# Tuning a minibinder against a putative zinc-finger protein

The target is a putative zinc-finger domain-containing protein from bacteria, and the sequence used here may be just one domain of it.

Target: MAKTSCRDCVDLLVDYLEGVLPEDREKALDEHFMACPPCLDFLDQYRASSSLCRKAIETDMPDALAAKLGEFLNKSCK

The binding site is mostly helical, mixing hydrophobic side chains with charged ones. Facing it is a helical minibinder of 92 residues.

Starting design: SDNVIDELFEFLIKKKSSVSSELVKVYNKIEKSEEAKKLFVDMLIAVVKGDKKEAKKAARKLKEKLAKENPEFAIALPIVYEHVLVIVEIIQ

In silico complex, binder last:
Amino acid sequence: MAKTSCRDCVDLLVDYLEGVLPEDREKALDEHFMACPPCLDFLDQYRASSSLCRKAIETDMPDALAAKLGEFLNKSCK
Amino acid sequence: SDNVIDELFEFLIKKKSSVSSELVKVYNKIEKSEEAKKLFVDMLIAVVKGDKKEAKKAARKLKEKLAKENPEFAIALPIVYEHVLVIVEIIQ
């Protein structure tokens, strides 16, 4: 297997976080994060930013916006 | 339908204190491009449908379009995708 690069970590990050990568690719990324401080820092900053954004959306999104968006998306999915 | 999506981007952009300045730049770029905005909406729709394959296809296209403007915008795409997941989780 070719070694996982820093670019691979960025390109595959969404798949990695969704848990849809093949097991061998997931393990390769796990190992790379443990061996590459800049990539681990990126992942940590990503999770911290995502957690803050999740909290802001959950706390601050107006109920009216959420309802309109839900109606729009339900309509678009049929 | 453009009204609710415009309201969503206004909300996302105005939460600067909760979102990095780099990410605000990315959302501004998406908002100003009808093609990028459509790809963002395609991700939302695909996630609502549970169609991860379509969601990631739209994300890849958005990443490629943003990278043409500034390669560093492509790095933000995983965060944008996570925000799409959170948004769908909240409205469901």

Every structure and binding outcome here comes from prediction, and none has been measured. At each step, a script makes one or more swaps in the binder, working from the best design so far.

## Step 1: E10K, I45V and I75Q

What do E10K, I45V and I75Q together do to affinity for the target?

Prediction: They leave it about the same.

Binder position 10, in helix 1, has no stable contact with either charge. In helix 3, the smaller V45 rests on the target's C77 instead of S76. In helix 5, I75 lies against the target's F42, whereas Q75 only grazes F42 and V10. The starting design stays.

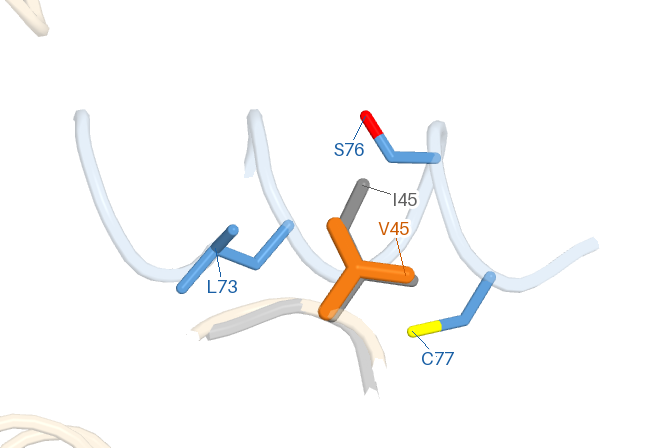
I45V near the target's L73, S76 and C77, with the old side chain gray, the new one orange and target residues blue. Dashes in these pictures mark polar contacts in a single prediction; the text counts only contacts that most of the models share.

## Step 2: V4A, E7D and K49V

Does the variant with V4A, E7D and K49V bind less well than the best design so far?

Prediction: No, about as well.

In helix 1, A4 keeps the target's K68 and L69 but loses F72, while the shorter D7 preserves the salt bridge to K68. In helix 3, V49 touches the target's C77 as lysine did. Most contacts survive, which may explain the tie. Nothing carries forward.

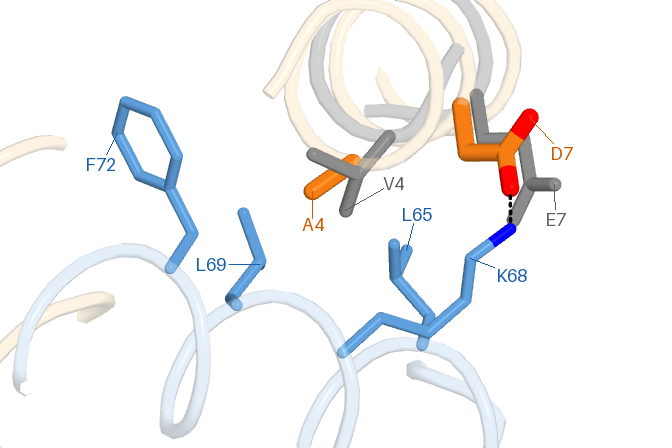
V4A and E7D beside the target's L65, K68, L69 and F72.

## Step 3: I75Q

Should I75Q on its own be avoided?

Prediction: Not necessarily; it is neutral.

Polar glutamine only brushes the target's F42, where isoleucine sat against the ring. That hydrophobic contact from helix 5 apparently contributes little. I75 stays for now.

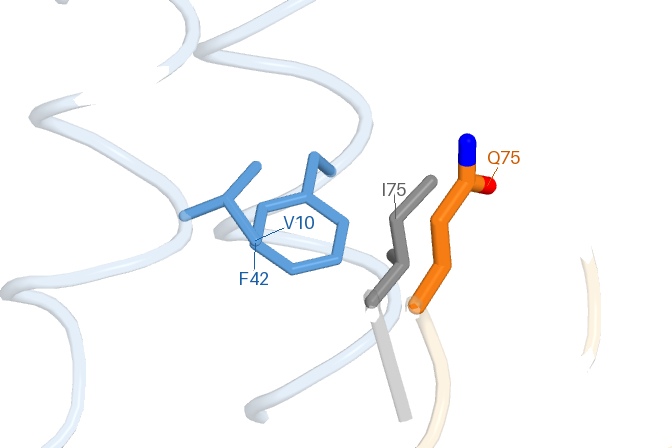
I75Q next to the target's V10 and F42.

## Step 4: I45L and I91V

What effect do I45L and I91V have on binding?

Prediction: They leave it essentially unchanged.

In helix 3, L45 adds the target's L73 and C77 to its contact with S76. In helix 5, V91 keeps the target's A66 and L69 but trades L73 for G70. Both swaps remain hydrophobic and seem merely to redistribute the packing. Neither is kept.

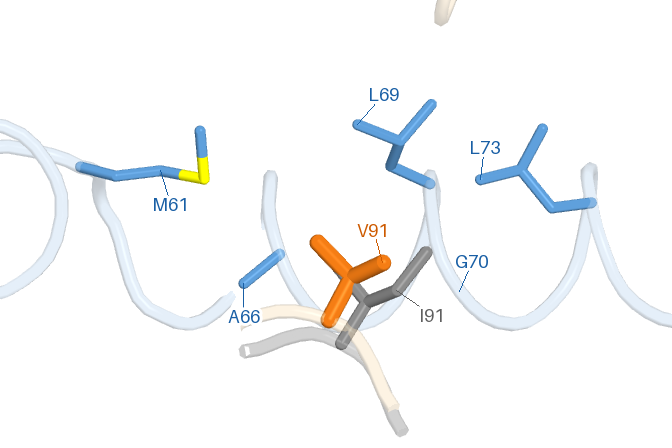
I91V among the target's M61, A66, L69, G70 and L73.

## Step 5: E7Y, F11D and I87S

How does the variant with E7Y, F11D and I87S fare against the best design so far?

Prediction: It fares far worse.

The complex can no longer be modelled reliably, so only the old contacts offer clues. In helix 1, E7 pairs with the target's K68, and F11 nestles among I57, D60, M61, P62 and L65. In helix 5, I87 meets the target's I57. Removing a salt bridge and making two hydrophobic positions polar could each hurt. All three swaps are discarded.

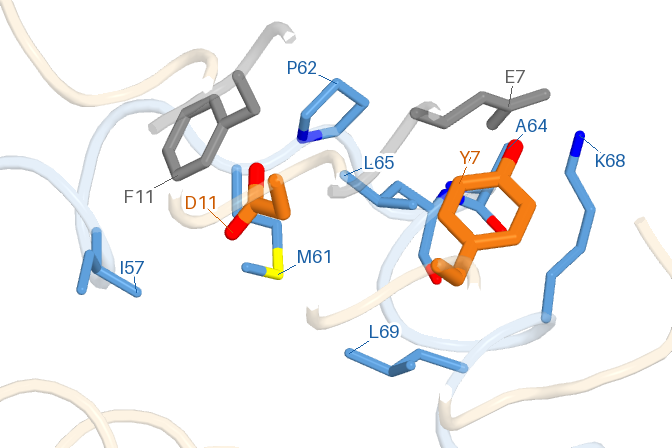
F11D and E7Y, laid onto the earlier design's pose, near the target's I57, M61, P62, L65 and K68.

## Step 6: L44M

Say we put L44M into the binder: gain, loss or no real change in binding?

Prediction: No real change.

From helix 3, methionine contacts the target's L73 just as leucine does. Either of these similarly sized hydrophobes seems to serve, and L44 stays.

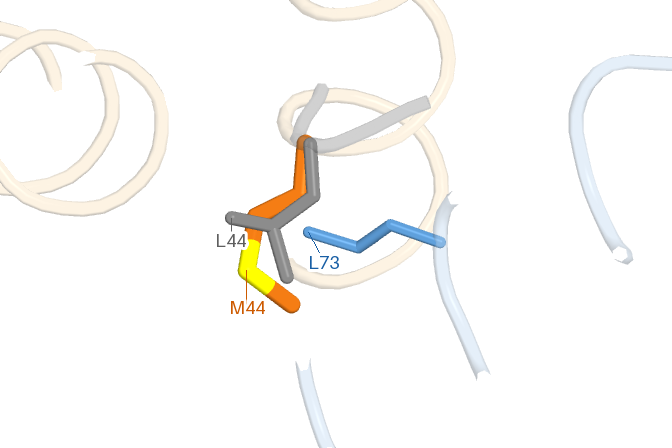
L44M against the target's L73.

## Step 7: I5M, E82R and I87V

What happens to affinity with I5M, E82R and I87V?

Prediction: It falls.

Beforehand, I5 in helix 1 touches the target's F72, while E82 and I87 in helix 5 touch its Y46 and I57. The variant has no dependable pose. Reversing the charge at 82 near the target's R54 is one suspect, but either hydrophobic swap could also matter. None is kept.

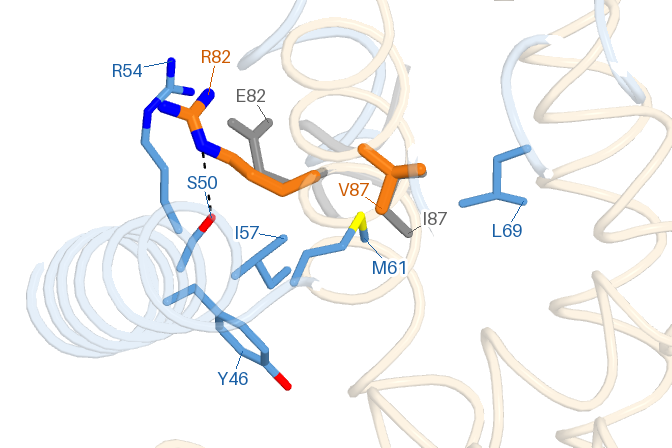
E82R and I87V with the target's Y46, S50, R54 and I57.

## Step 8: K63I

Does the K63I variant bind less well than the best design so far?

Prediction: No, about equally well.

K63, in helix 4, forms a salt bridge with the target's D11, while isoleucine makes no lasting contact. Exposed ion pairs compete with water and often add little, which may be the case here. K63 remains.

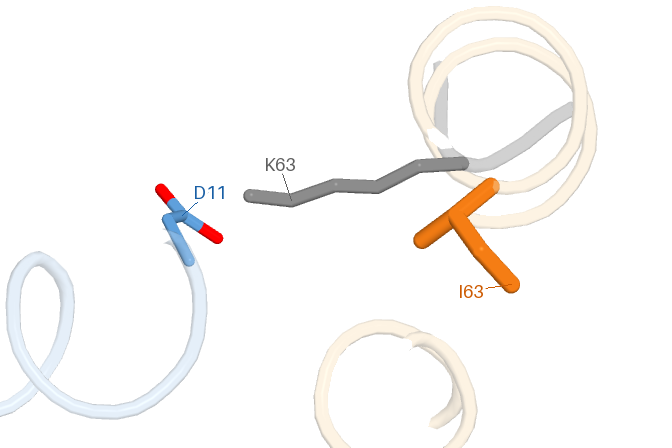
K63I opposite the target's D11.

## Step 9: I5R, L44A and E82D

Should the combination of I5R, L44A and E82D be avoided?

Prediction: Yes, binding drops.

The swaps put a charge where the binder's I5 meets the target's F72, trim L44 where it meets L73, and shorten E82 where it meets Y46. Lost packing is a plausible cause, but the new pose is too uncertain to check, and no swap is isolated. The starting design still leads.

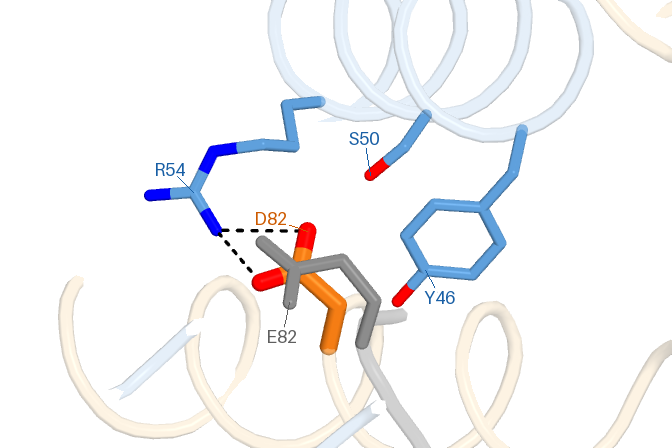
E82D near the target's Y46, S50 and R54.

## Step 10: L8Y, K56R and H83N

How do L8Y, K56R and H83N affect binding?

Prediction: They enhance it.

In helix 1, position 8 moves from the target's L69 to M61. In helix 4, K56 pairs only with the target's D15, whereas R56 bridges D15 and E18 and leans on V20. Arginine's broad charged tip is well suited to neighbouring acids. In helix 5, position 83 shifts from the target's C53 to I57, and the binder's E82 gains a salt bridge to R54.

The credit cannot be divided, and all three swaps enter the best design so far.

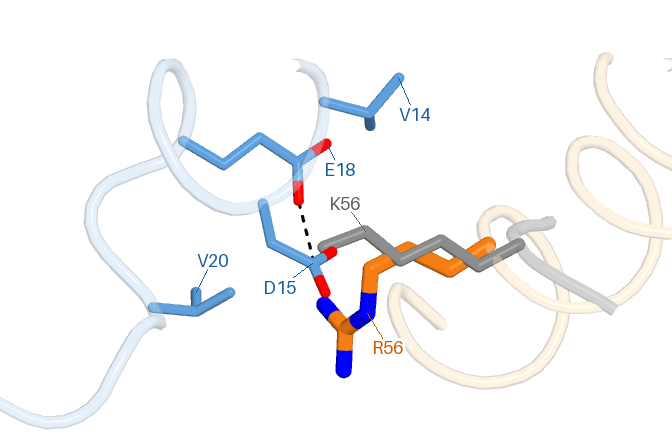
K56R with the target's V14, D15, E18 and V20.

## Step 11: F11W

How does F11W compare with the best design so far?

Prediction: It fares about equally.

Tryptophan occupies the same patch as phenylalanine, formed by the target's I57, D60, M61, P62 and L65. There seems to be room for a larger ring on helix 1, but no net reward, and the binder's R56 loses its bridge to D15. F11 stays.

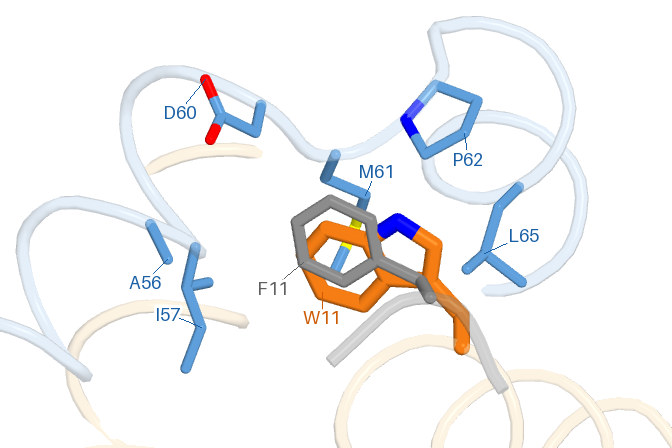
F11W among the target's I57, D60, M61, P62 and L65.

## Step 12: R60K

Suppose we introduce R60K: does binding gain, lose or hold steady?

Prediction: It holds steady.

Neither side chain at this helix 4 position keeps a consistent hold on the target here. The positive charge is also preserved, so a tie is unsurprising. The binder keeps R60.

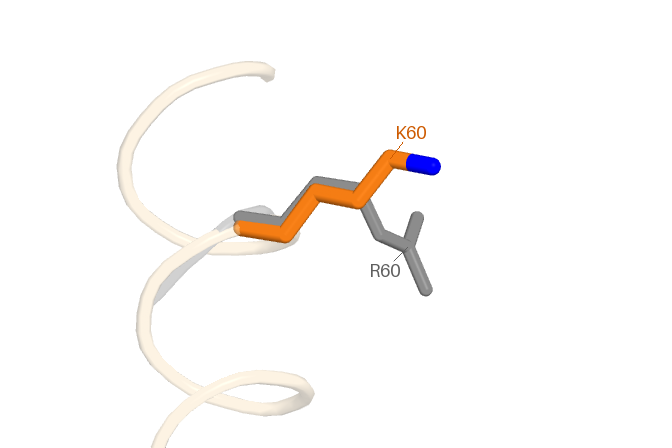
R60K, with no target residue close enough to be drawn.

## Step 13: N83W

What does N83W do to affinity?

Prediction: It reduces it.

Tryptophan contacts the target's C53 instead of I57. Next door on helix 5, the binder's E82 gives up its salt bridge to R54 and hydrogen-bonds to Y46. The bulky ring may disturb how this helix sits on the target. N83 is retained.

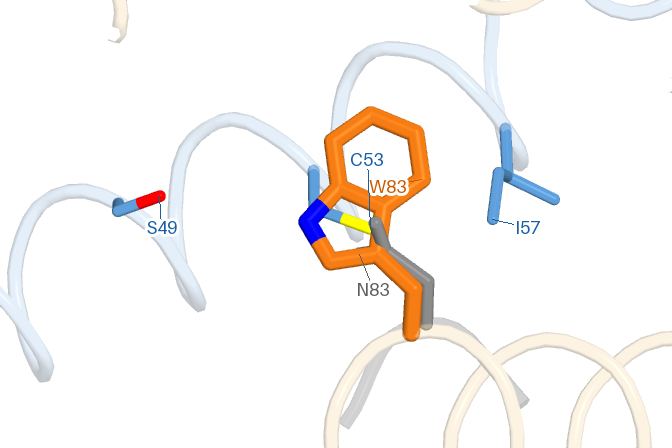
N83W beside the target's S49, C53 and I57.

## Step 14: K52R

Does the K52R variant bind less well than the best design so far?

Prediction: No, it binds far better.

In the best design so far, K52 on helix 4 hardly reaches the target's E18. R52 forms a salt bridge with it, and the binder's R56 also settles against V14. The charge is unchanged, so arginine's reach and hydrogen-bonding geometry probably make the difference. K52R carries forward.

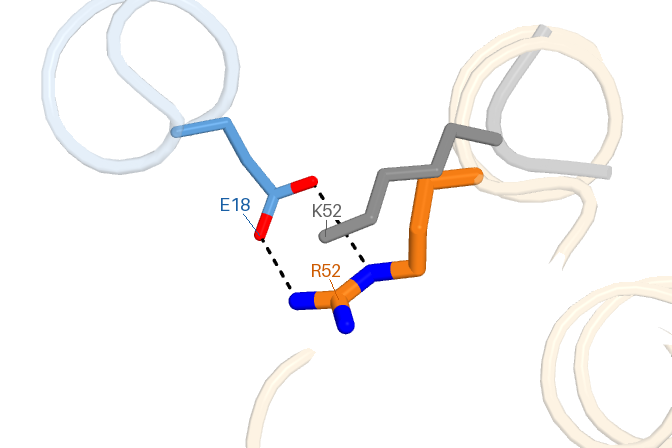
K52R facing the target's E18.

## Step 15: I87A

Is I87A a swap to avoid?

Prediction: Yes, binding drops sharply.

I87 only skims the target's L69, and A87 only skims I57, so direct contacts do not explain the loss. Isoleucine may fill space that supports helix 5 and its neighbours. That would fit steps 5 and 7, where smaller residues at 87 appear in losing combinations. I87 stays.

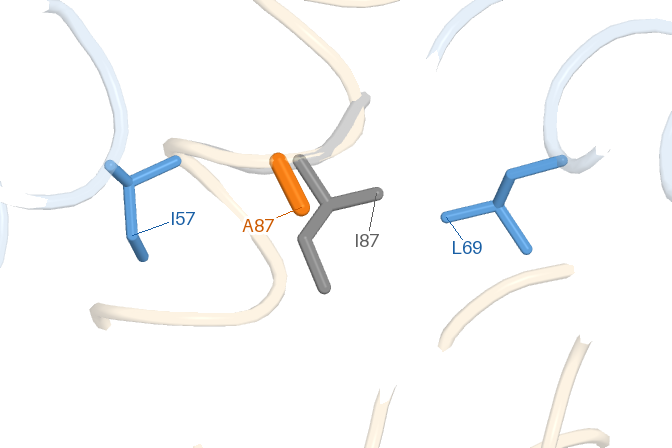
I87A near the target's I57 and L69.

## Step 16: Y81H

What effect does Y81H have on binding?

Prediction: It leaves it much as it was.

Histidine on helix 5 keeps tyrosine's contacts with the target's V14 and E18 but loses the hydrogen bond to E18. That bond may be dispensable, or offset as the binder's L12, V19 and L23 gain contact with C53. Y81 remains.

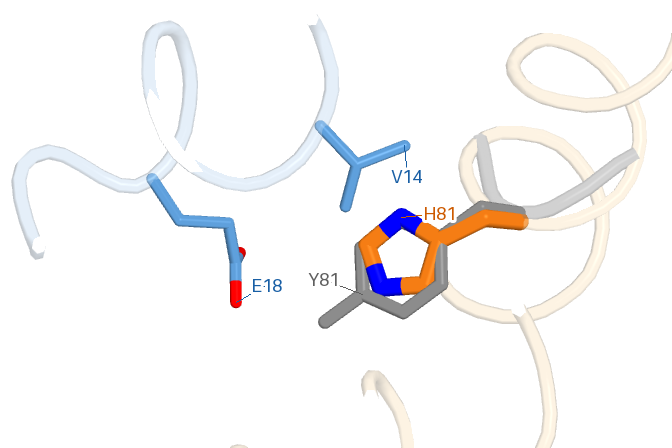
Y81H against the target's V14 and E18.

## Step 17: F11W and E89K

How does the variant with F11W and E89K fare against the best design so far?

Prediction: About equally.

The binder's W11 again covers the same patch as F11. In helix 5, E89 pairs with the target's R54 but lies near the like-charged E58, whereas K89 pairs with E58. Trading one salt bridge for another seems to bring no advantage, and neither swap is adopted.

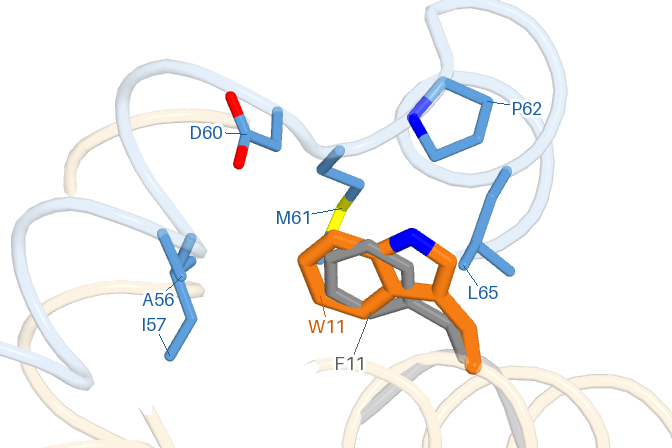
F11W with the target's A56, I57, D60, M61, P62 and L65.

## Step 18: F11P, K15W and E82Q

Say we introduce F11P, K15W and E82Q: gain, loss or no real change in binding?

Prediction: A large loss.

Proline, which tends to disrupt helices, retains only a faint touch on the target's L65 from F11's broad footprint. In the following loop, W15 lies against the target's A56, I57 and M61 but forfeits K15's salt bridge to D60. Q82 loses the bridge to the target's R54 and hydrogen-bonds to S49.

The pose shifts, with the binder's V4 leaving K68 and L69, and I5 leaving F72. Losing F11 is a likely contributor, though it is not isolated. All three swaps are dropped.

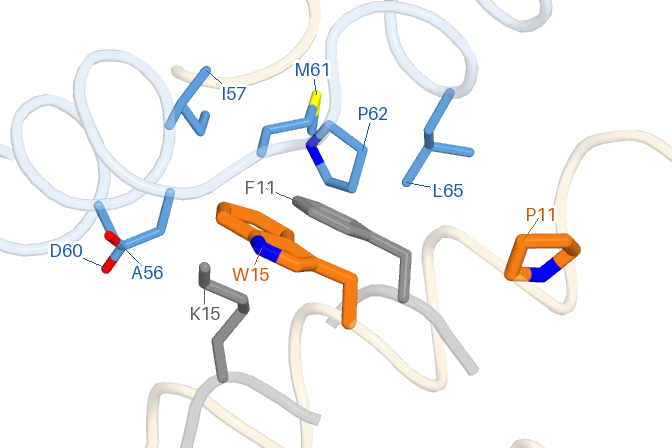
F11P and K15W near the target's A56, I57, D60, M61 and L65, with the old binder laid onto the new pose.

## Step 19: V48A and I75Q

What do V48A and I75Q together do to affinity?

Prediction: They raise it.

In helix 3, A48 keeps valine's contact with the target's L73 but releases C77. In helix 5, Q75 now rests on the target's V10 as well as F42. The binder's R60 also gains a salt bridge to D15.

A smaller residue at 48 may let the binder settle differently. However, V48A is never tried alone, and I75Q's neutral result in step 3 comes from an earlier design, so the credit stays shared. Both swaps carry forward.

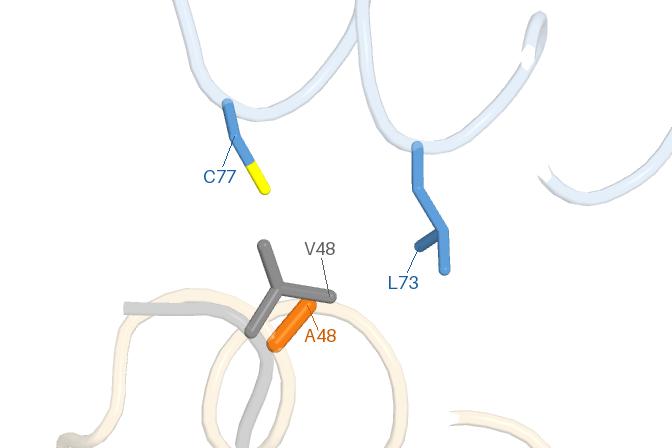
V48A next to the target's L73 and C77.

## The final design

The best design overall carries L8Y, V48A, K52R, K56R, I75Q and H83N. It is predicted to bind far better than the start, with a confidently modelled interface.

Final design: SDNVIDEYFEFLIKKKSSVSSELVKVYNKIEKSEEAKKLFVDMLIAVAKGDRKEARKAARKLKEKLAKENPEFAQALPIVYENVLVIVEIIQ

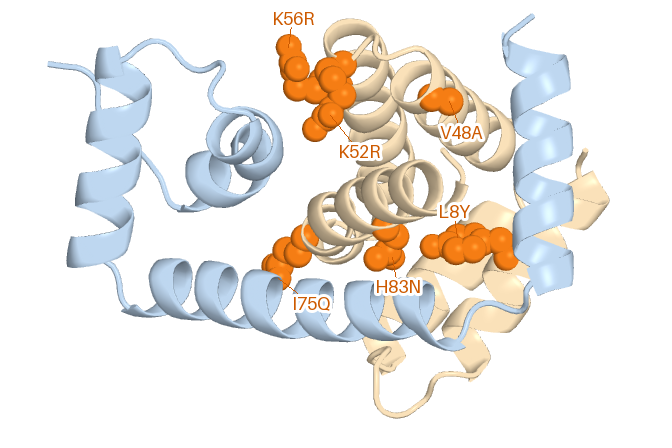
The whole final complex, with the target pale blue, the binder pale orange and the side chains that differ from the start as orange spheres.

## What this target wants

The predictions favor arginines on helix 4 facing the target's acidic D15 and E18. R52 has the clearest support, while R56 arrives as part of a winning group.

They also favor hydrophobic packing: an aromatic ring, phenylalanine or tryptophan, at binder position 11 against the target's I57, M61, P62 and L65, and isoleucine at 87. The binder's I5 and L44 cover the target's F72 and L73, and E82 pairs with its R54, though the case for keeping these rests mainly on combined swaps. Binder positions 45, 63, 81 and 89 look more forgiving.

The predictions argue against alanine at 87, tryptophan in place of the compact N83 and, less certainly, aspartate or proline at 11.